Nanobody changes against a KTSC domain-containing protein

The target is a KTSC domain-containing protein from the Rhizobium/Agrobacterium group.

Target sequence: MTEFALQLNGIWKTDLKSRVVRSVYYDEKSHLLAVELRHGKIRLYSEAPKDMVLALANHRAPGLFYELAPEGTFGKPLSRLRPKGASFLRRMKPLRGQRGILVSAAGVSG

Starting nanobody, numbered sequentially along its chain: EVQLVESGGGVVQPGGSLRLSCVASRIISRLYFMAWYRQTPGNQRDWLATIFSSGSTRYADSVKGRFTVSRDNAKNTVYLQMNSLRPEDTALYYCRDYTYFYWGQGTLVTVSS

Folding the sequences together gives this model.
């Protein structure tokens, strides 16, 4: 059985093979998600469903999945100017230069 | 490859109801999620509703409270129950999978007096 490995401050990081998405950062307890794009922009989401974050992290074509998914699939957009957004960015900042840990979920093949 | 076939469209009066079906050629519990869209001539397809493999659902604001998406894994089918239909709901309705990104061929819904 494989599970998410915890990273700094309870945030999971996964690097993706994608021309669009560089990395995904997820706080399982607060359901906060950050998607770091290849061009450097970071998009923040609140109320991010864990099963969608796992689907993105393990998708066969994660960049296409992220771009084509309906609005709201990965949660509600969260502004970096709001306290929750600013706090999450501060918590994930030490992880941006580090290699992401392989993300696995129990019973997921592939 | 996944084949998706929509059915259940037809003509209905305003205020009426219809239930659409989307039958998949692969087991839907192995797909990340399925979504319903609709399209009017000359426009892009608009997202309506999503049902995740977990059973969780999400809806566009324009249909929330009127439309309900559900699934029956034994029949490999996703449904869209449409209530309180309005003339602006007239469109070609599609389902789509998000594992392989296939579309069905669509089923036409016409809401008119």
């Amino acid at each position: 059985m494989t599970e998410f490995a915890l990273q700094l401050n309870g945030i999971w990081k996964t690097d993706l093979k994608s021309r669009v998405v560089r990395s995904v950062y997820y706080d399982e307890k607060s359901h906060l998600l950050a998607v770091e794009l290849r061009h450097g922009k970071i998009r923040l989401y609140s109320e991010a469903p864990k099963d969608m974050v796992l689907a993105l992290a393990n998708h066969r074509a994660p960049g296409l999945f992220y771009e084509l998914a309906p609005e709201g699939t990965f949660g509600k957009p969260l502004s970096r100017l709001r306290p929750k957004g600013a706090s999450f960015l501060r918590r994930m900042k030490p992880l941006r230069g580090q290699r992401g840990i392989l993300v696995s979920a129990a019973g997921v093949s592939g | 490859e996944v084949q998706l076939v929509e059915s259940g469209g037809g003509v209905v009066q305003p205020g009426g109801s219809l239930r659409l079906s989307c039958v998949a050629s692969r087991i839907i519990s192995r797909l990340y999620f399925m979504a319903w869209y609709r399209q009017t001539p000359g426009n892009q397809r608009d997202w309506l509703a999503t049902i995740f493999s977990s059973g969780s659902t999400r809806y566009a604001d324009s249909v929330k409270g009127r439309f309900t998406v559900s699934r029956d894994n034994a029949k490999n089918t996703v449904y869209l129950q449409m209530n309180s239909l309005r003339p602006e709901d007239t469109a070609l309705y599609y389902c789509r999978d998000y594992t392989y990104f296939y579309w069905g061929q669509g089923t036409l819904v016409t809401v008119s007096s």

The structures and binding effects described here may be plausible, but all are computed and none is measured.

What happens when the nanobody changes Arg58 to Asn in CDR2 and Tyr98 to Asp in CDR3? The mutant is a much poorer predicted binder than its parent, the starting design. Arg58 hydrogen-bonds to the backbone of target Gly72, while Tyr98 lies against target Phe65, Leu68, Ala69 and Pro70. The mutant cannot be placed reliably, but a charged aspartate probably suits that nonpolar patch badly.

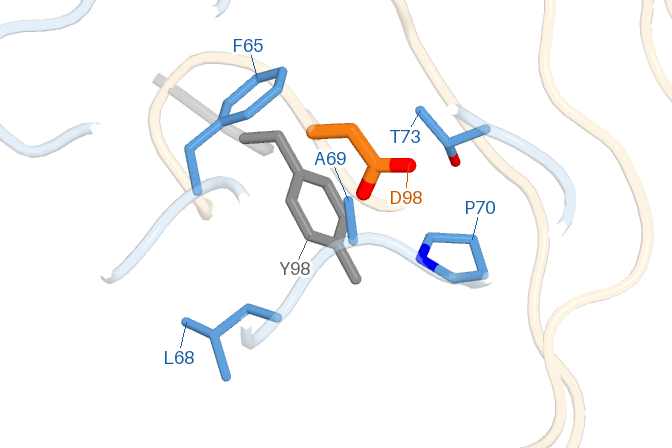
Tyr98 to Asp near target Phe65, Leu68 and Pro70, with the old side chain gray, the new one orange and target residues blue. Only one of the repeated predictions is pictured each time, with dashes for its possible hydrogen bonds; the text counts only contacts that most of the models share.

How do Tyr32 to Gln in CDR1, Phe52 to Arg in CDR2 and Tyr98 to Met fare? They give a far poorer predicted binder, with no dependable pose. Besides the ring at 98, the binder gives up Tyr32 against target Ala55 and His59, and Phe52 against target Met52. Any of these losses could matter.

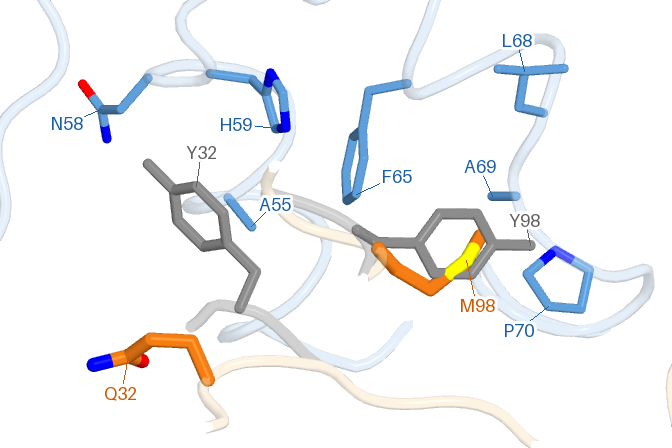
Tyr98 to Met and Tyr32 to Gln, overlaid on the parent's pose, near target Ala55, His59 and Phe65.

What about Phe52 to Leu with Phe101 to Gln in CDR3? This too is a much poorer predicted binder, and its placement is uncertain. The parent's Phe101 nestles among target His59, Leu64, Phe65 and Leu68, a largely hydrophobic site that polar glutamine may fill poorly.

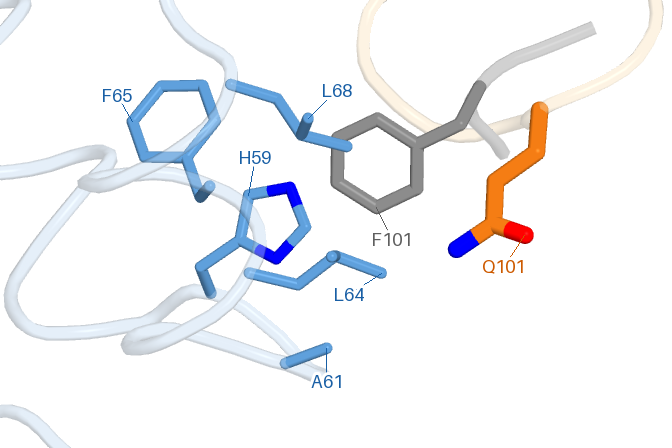
Phe101 to Gln, overlaid on the parent's pose, near target Leu64, Phe65 and Leu68.

What follows from Ser54 to Ile and Arg58 to Lys in CDR2, with Tyr100 to Gln in CDR3? The result is a poorer predicted binder. In the parent, Ser54 hydrogen-bonds to target Asp51 and Tyr100 rests on target Arg60. Isoleucine has no hydroxyl and glutamine no ring, but without a trustworthy pose their contacts are unknown.

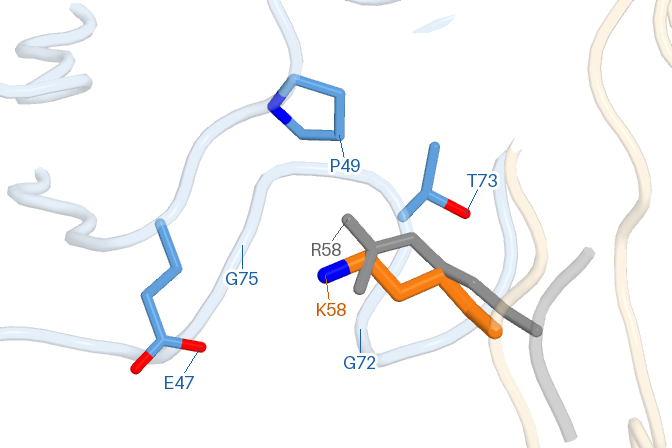
Arg58 to Lys near target Glu47, Pro49 and Gly72.

And Tyr32 to Lys with Phe101 to Gly? The pair makes a much poorer predicted binder that finds no clear position on the target. Glycine has no side chain to offer target Leu64, Phe65 and Leu68, a likely cost, though the lysine may contribute.

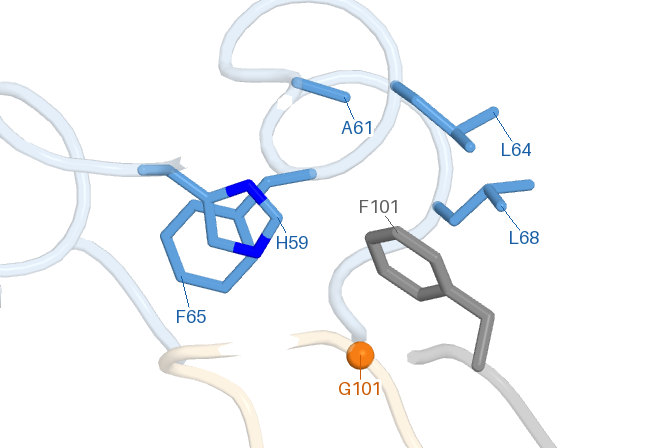
Phe101 to Gly near target Leu64, Phe65 and Leu68.

What comes of Phe33 to Trp in CDR1 with Phe101 to Tyr? Although both positions stay aromatic, the mutant is a far poorer predicted binder. The parent's Phe33 contacts target Met52, Phe65, Pro70 and Thr73. A larger ring there, or an added hydroxyl at 101, may not fit, but there is no reliable pose to check.

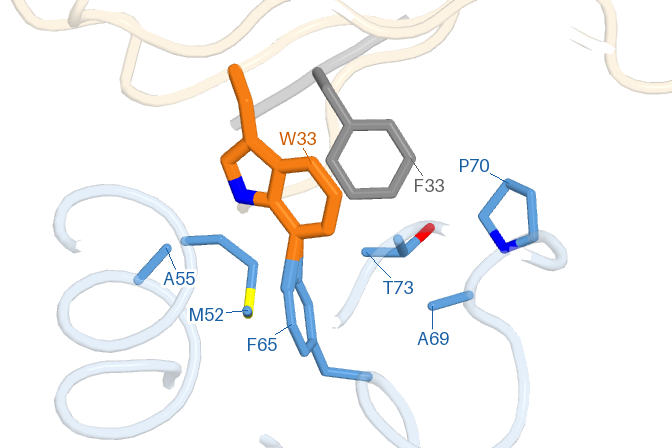
Phe33 to Trp near target Met52, Phe65 and Pro70.

How does a mutant with Phe52 to Val, Arg58 to Lys and Phe101 to Ser compare? It is a much poorer predicted binder, of uncertain placement. Shrinking both rings plausibly leaves target Met52 and the patch around target Phe65 less well covered.

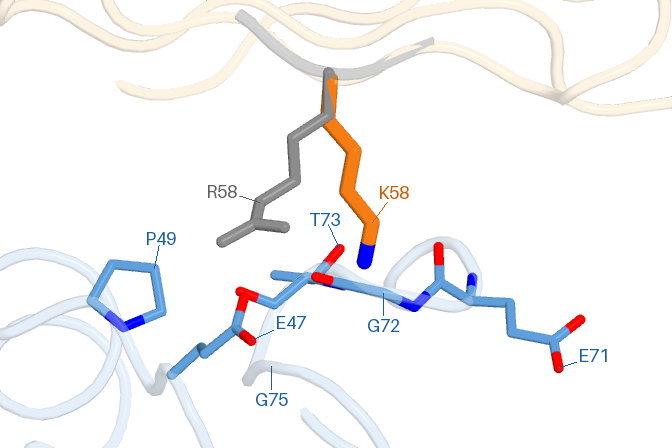
Arg58 to Lys, overlaid on the parent's pose, near target Glu47, Pro49 and Gly72.

What do Phe33 to Val and Ser54 to Tyr do together? They yield a much better predicted binder, which becomes the parent. Val33 keeps only the contact with target Phe65, while Tyr54 lies against target Asp51 and makes a backbone hydrogen bond to it. The nanobody shifts, bringing its Phe52 onto target Thr73 and its Ser56 onto target Pro49, with another backbone bond from Ser56 to Asp51. The smaller valine may let CDR2 settle closer, but neither change is tested alone.

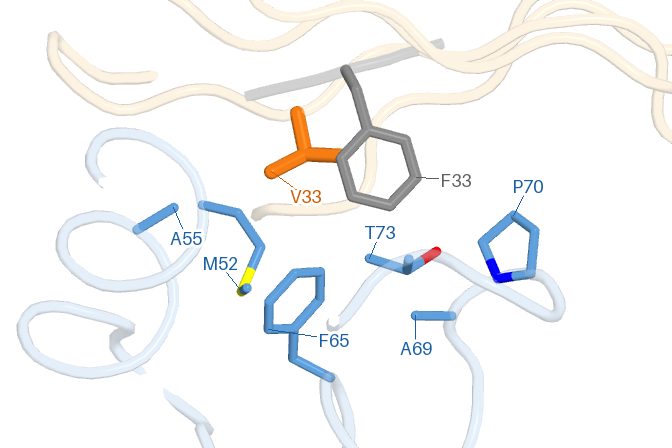
Phe33 to Val near target Met52, Phe65 and Thr73.

What is the effect of Leu31 to Phe in CDR1, Arg58 to Ser, and Thr99 to Asp in CDR3? The mutant is a poorer predicted binder than the new parent. Phe31 retains leucine's contacts and adds target Ala105, and Asp99 gains a backbone hydrogen bond to target Arg60. Serine, however, loses arginine's bonds to the backbone of target Glu47 and Gly72 and its contact with Pro49, which probably outweighs those gains.

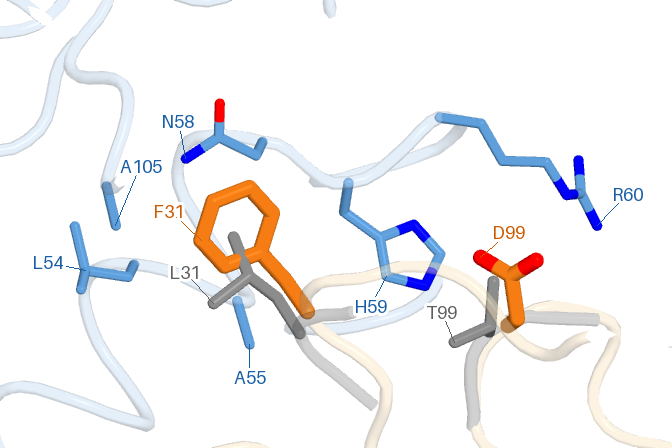
Leu31 to Phe and Thr99 to Asp near target Leu54, Arg60 and Ala105.

How about Tyr54 to Lys with Ser56 to Tyr, both in CDR2? A poorer predicted binder results. Lys54 keeps tyrosine's contacts with target Asp51 but shows no salt bridge, despite their opposite charges. Tyr56 touches target Pro49 and Asp51 without serine's hydrogen bonds, and binder Arg58 leaves Pro49, suggesting that a small polar residue suits position 56.

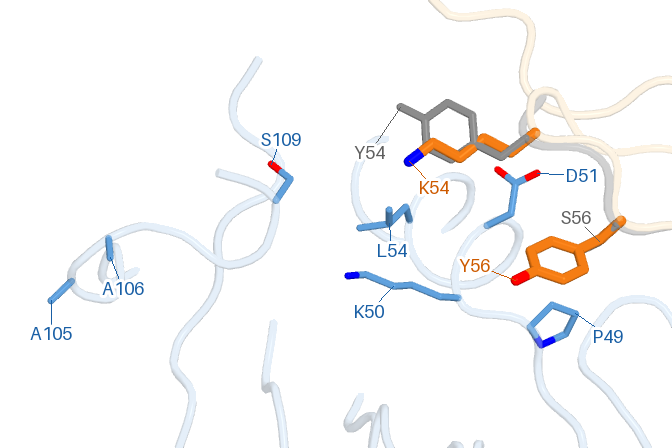
Tyr54 to Lys and Ser56 to Tyr near target Pro49 and Asp51.

What if Tyr54 to Lys comes with Phe52 to His? That makes a much poorer predicted binder. His52 still meets target Asp51 and Met52 but loses Thr73, and Lys54 only grazes Asp51. As the pose moves, binder Ser56 loses target Pro49 and its backbone bond to Asp51, and binder Arg58 its bond to target Glu47. The more polar ring may seat CDR2 less well.

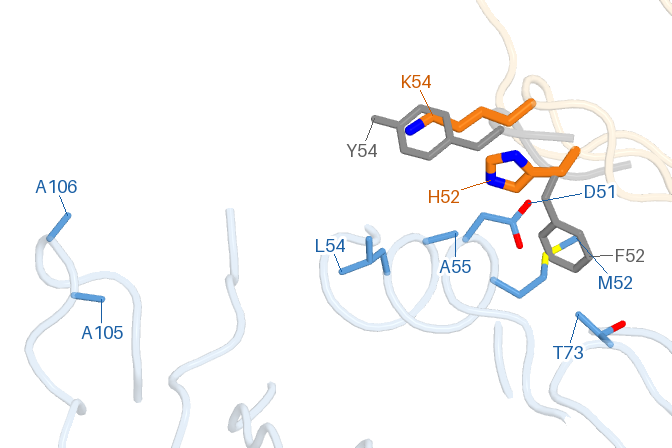
Phe52 to His and Tyr54 to Lys near target Asp51, Met52 and Thr73.

Where do Phe52 to Ile and Phe101 to Gly lead? They lead to a far poorer predicted binder with no settled pose. Isoleucine is hydrophobic but may not span target Asp51, Met52 and Thr73 as a flat ring does, and glycine again removes the ring beside target Phe65.

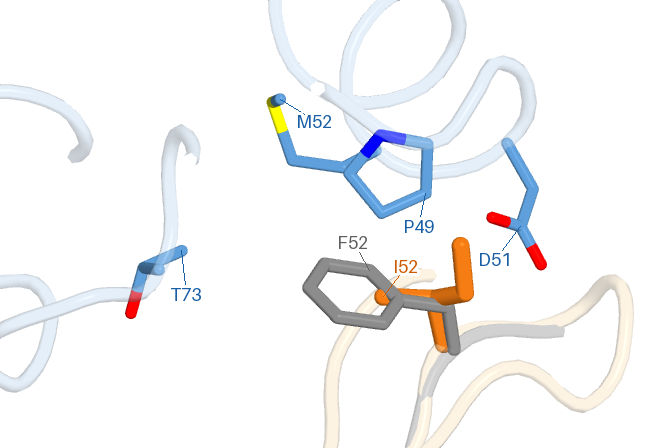
Phe52 to Ile, overlaid on the parent's pose, near target Asp51, Met52 and Thr73.

How do Arg30 to Ser in CDR1, Phe52 to Tyr and Thr99 to Asn turn out? The mutant is a much poorer predicted binder and cannot be positioned with confidence. The parent's Arg30 has no lasting target contact, and its Thr99 only brushes target His59 and Arg60. Suspicion therefore falls on the added hydroxyl at 52, though that change is not isolated.

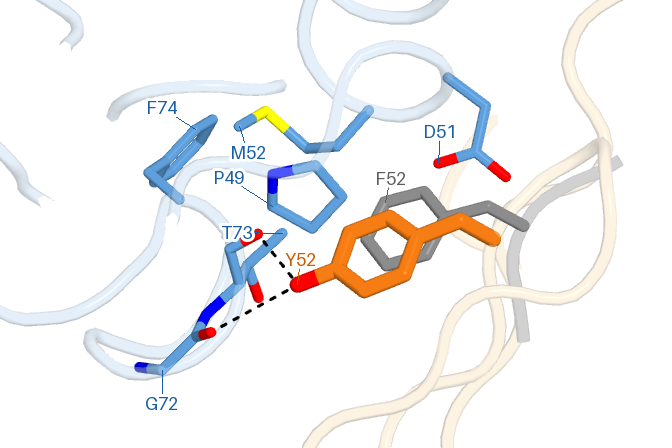
Phe52 to Tyr near target Asp51, Met52 and Thr73.

What results from Tyr32 to Met, Tyr98 to Leu and Thr99 to Asp? This is a better predicted binder, and all three changes carry forward. Leu98 keeps the backbone hydrogen bond to target His59 and the contact with Phe65, but releases Leu68, Ala69 and Pro70. Binder positions 32 and 99 make little or no contact before or after.

Elsewhere, the nanobody's framework residues Tyr37 and Trp47 gain contacts with target Pro70 and Gly72 respectively, and its Thr50 hydrogen-bonds to target Thr73, although its Arg58 loses the bond to target Glu47. The smaller leucine may allow this closer approach.

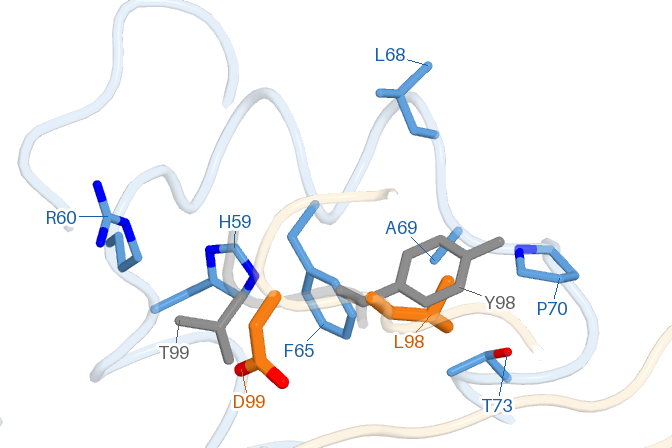
Tyr98 to Leu and Thr99 to Asp near target His59, Arg60 and Phe65.

And Ser53 to Leu with Thr57 to Val, both in CDR2? They give a better predicted binder, which takes over as parent. Leu53 grazes target Asp51 where serine made no stable contact, Val57 gives up threonine's faint touch on target Pro49, and binder Met32 now reaches target His59. These small differences do not clearly explain the gain.

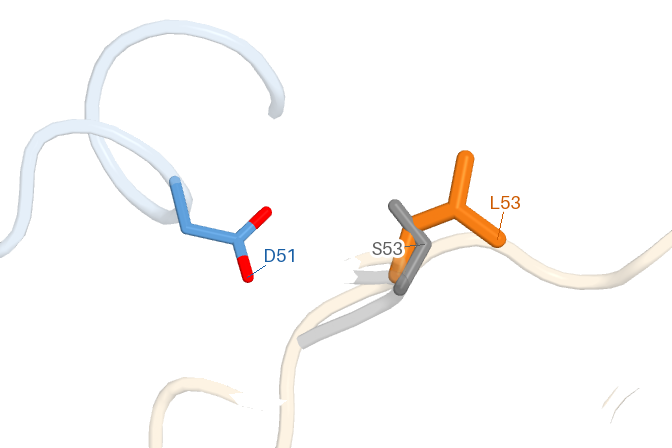
Ser53 to Leu near target Asp51.

What happens with Phe52 to Leu, Gly55 to Asn in CDR2, and Leu98 to Ile? The outcome is a much poorer predicted binder, lacking a reliable pose. The parent's Gly55 makes a backbone hydrogen bond to target Asp51, perhaps through a turn that favors glycine. Losing the ring at 52, or branching nearer the backbone at 98, could also disturb the fit.

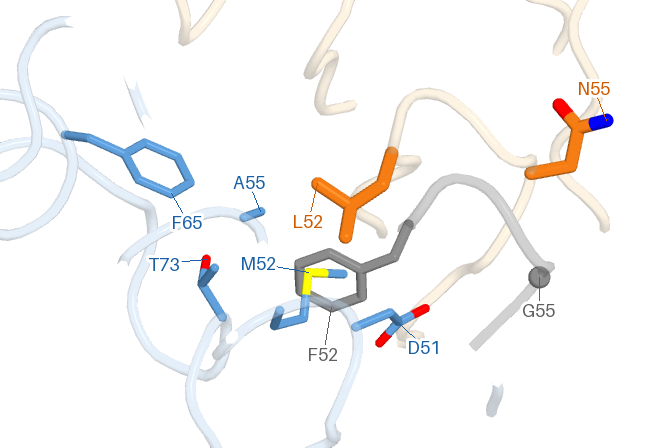
Phe52 to Leu and Gly55 to Asn near target Asp51, Met52 and Thr73.

What if Val33 to Phe, Leu53 to Ser and Leu98 to Tyr restore three starting residues? The mutant is a far poorer predicted binder. Phe33 adds target Met52 and Ala55, Tyr98 adds target Ala69 and Pro70, and binder Ser56 gains a hydrogen bond to target Asp51. Yet the binder loses the bonds from Thr50 to target Thr73 and from Gly55 to target Asp51, plus the contact of Met32 with target His59. The bulky rings may hold neighboring residues away from the target.

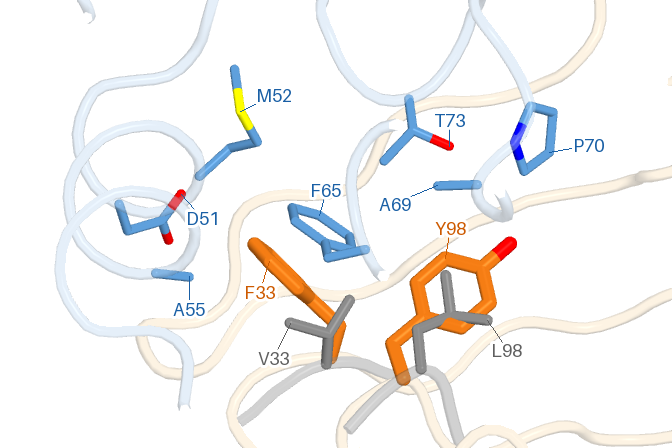
Leu98 to Tyr and Val33 to Phe near target Met52, Phe65 and Pro70.

How do Met32 to Glu, Arg58 to Asn and Leu98 to Tyr fare? Together they make a poorer predicted binder. Glu32 drops the contact with target His59. Asn58 still touches target Pro49 and Thr73 and bonds to the latter's backbone, but lacks arginine's salt bridge to target Glu47 and its bonds to the backbone of Gly72 and Gly75. New contacts from Tyr98 to target Leu68 and Ala69, and from binder Phe101 to target His59, apparently do not compensate.

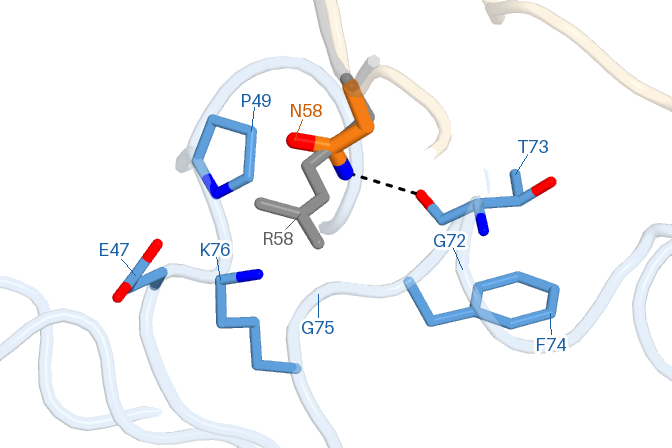
Arg58 to Asn near target Glu47, Thr73 and Gly75.

What do Ser56 to Asn, Arg58 to Leu and Asp99 to Val produce? They produce a much poorer predicted binder. Asn56 keeps target Pro49 but loses Asp51, Leu58 touches only target Thr73, and Val99 rests on target Arg60 without the backbone hydrogen bond that Asp99 makes in this parent. Binder Met32 also leaves target His59. The loss of so much polar bonding is the likely cause.

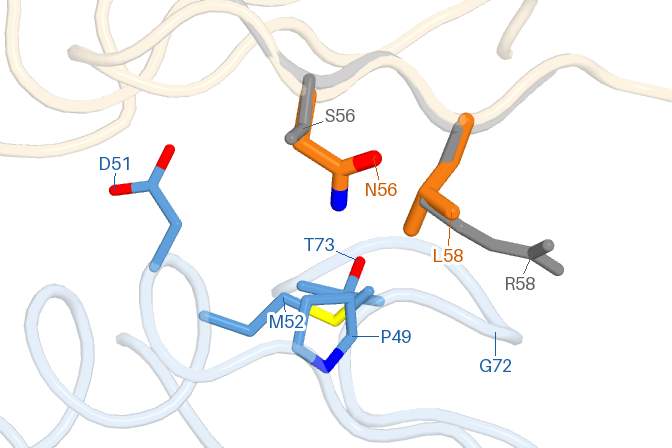
Arg58 to Leu and Ser56 to Asn, with the parent overlaid on the mutant's pose, near target Pro49, Asp51 and Thr73.

The best design overall carries Tyr32 to Met, Phe33 to Val, Ser53 to Leu, Ser54 to Tyr, Thr57 to Val, Tyr98 to Leu and Thr99 to Asp. It is a much better predicted binder than the start, with a confidently modelled interface.

Final sequence: EVQLVESGGGVVQPGGSLRLSCVASRIISRLMVMAWYRQTPGNQRDWLATIFLYGSVRYADSVKGRFTVSRDNAKNTVYLQMNSLRPEDTALYYCRDLDYFYWGQGTLVTVSS

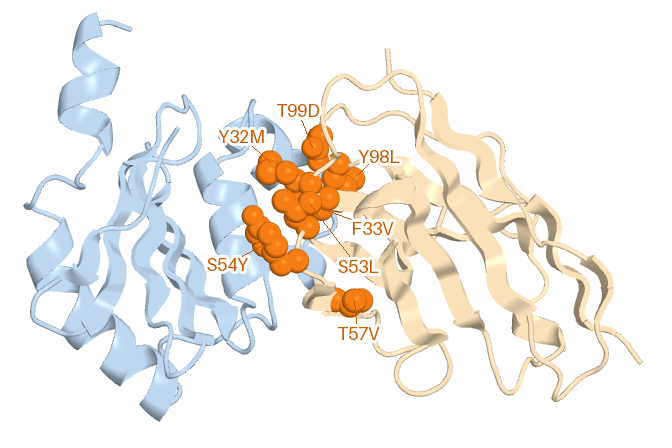
The final complex, with the target pale blue, the binder pale orange and side chains that differ from the start as orange spheres.

The predictions favor a binder that covers the hydrophobic patch around target Phe65 with compact nonpolar residues, Val33 and Leu98, alongside Phe101, and that lays Phe52 across target Asp51, Met52 and Thr73. Around this core they favor backbone hydrogen bonds from binder Tyr54, Gly55 and Ser56 to target Asp51, and a long, positively charged Arg58 reaching target Glu47 and the backbone of Gly72 and Gly75. The binder's Tyr37, Trp47 and Thr50 add support along target Pro70 to Thr73, as do its Met32, Asp99 and Tyr100 at target His59 and Arg60.

The predictions disfavor replacing binder Phe52, Phe101 or Arg58, even with similar residues, as well as enlarging Ser56 or returning large rings to positions 33 and 98. Because every mutant combines changes, each of these preferences remains an inference.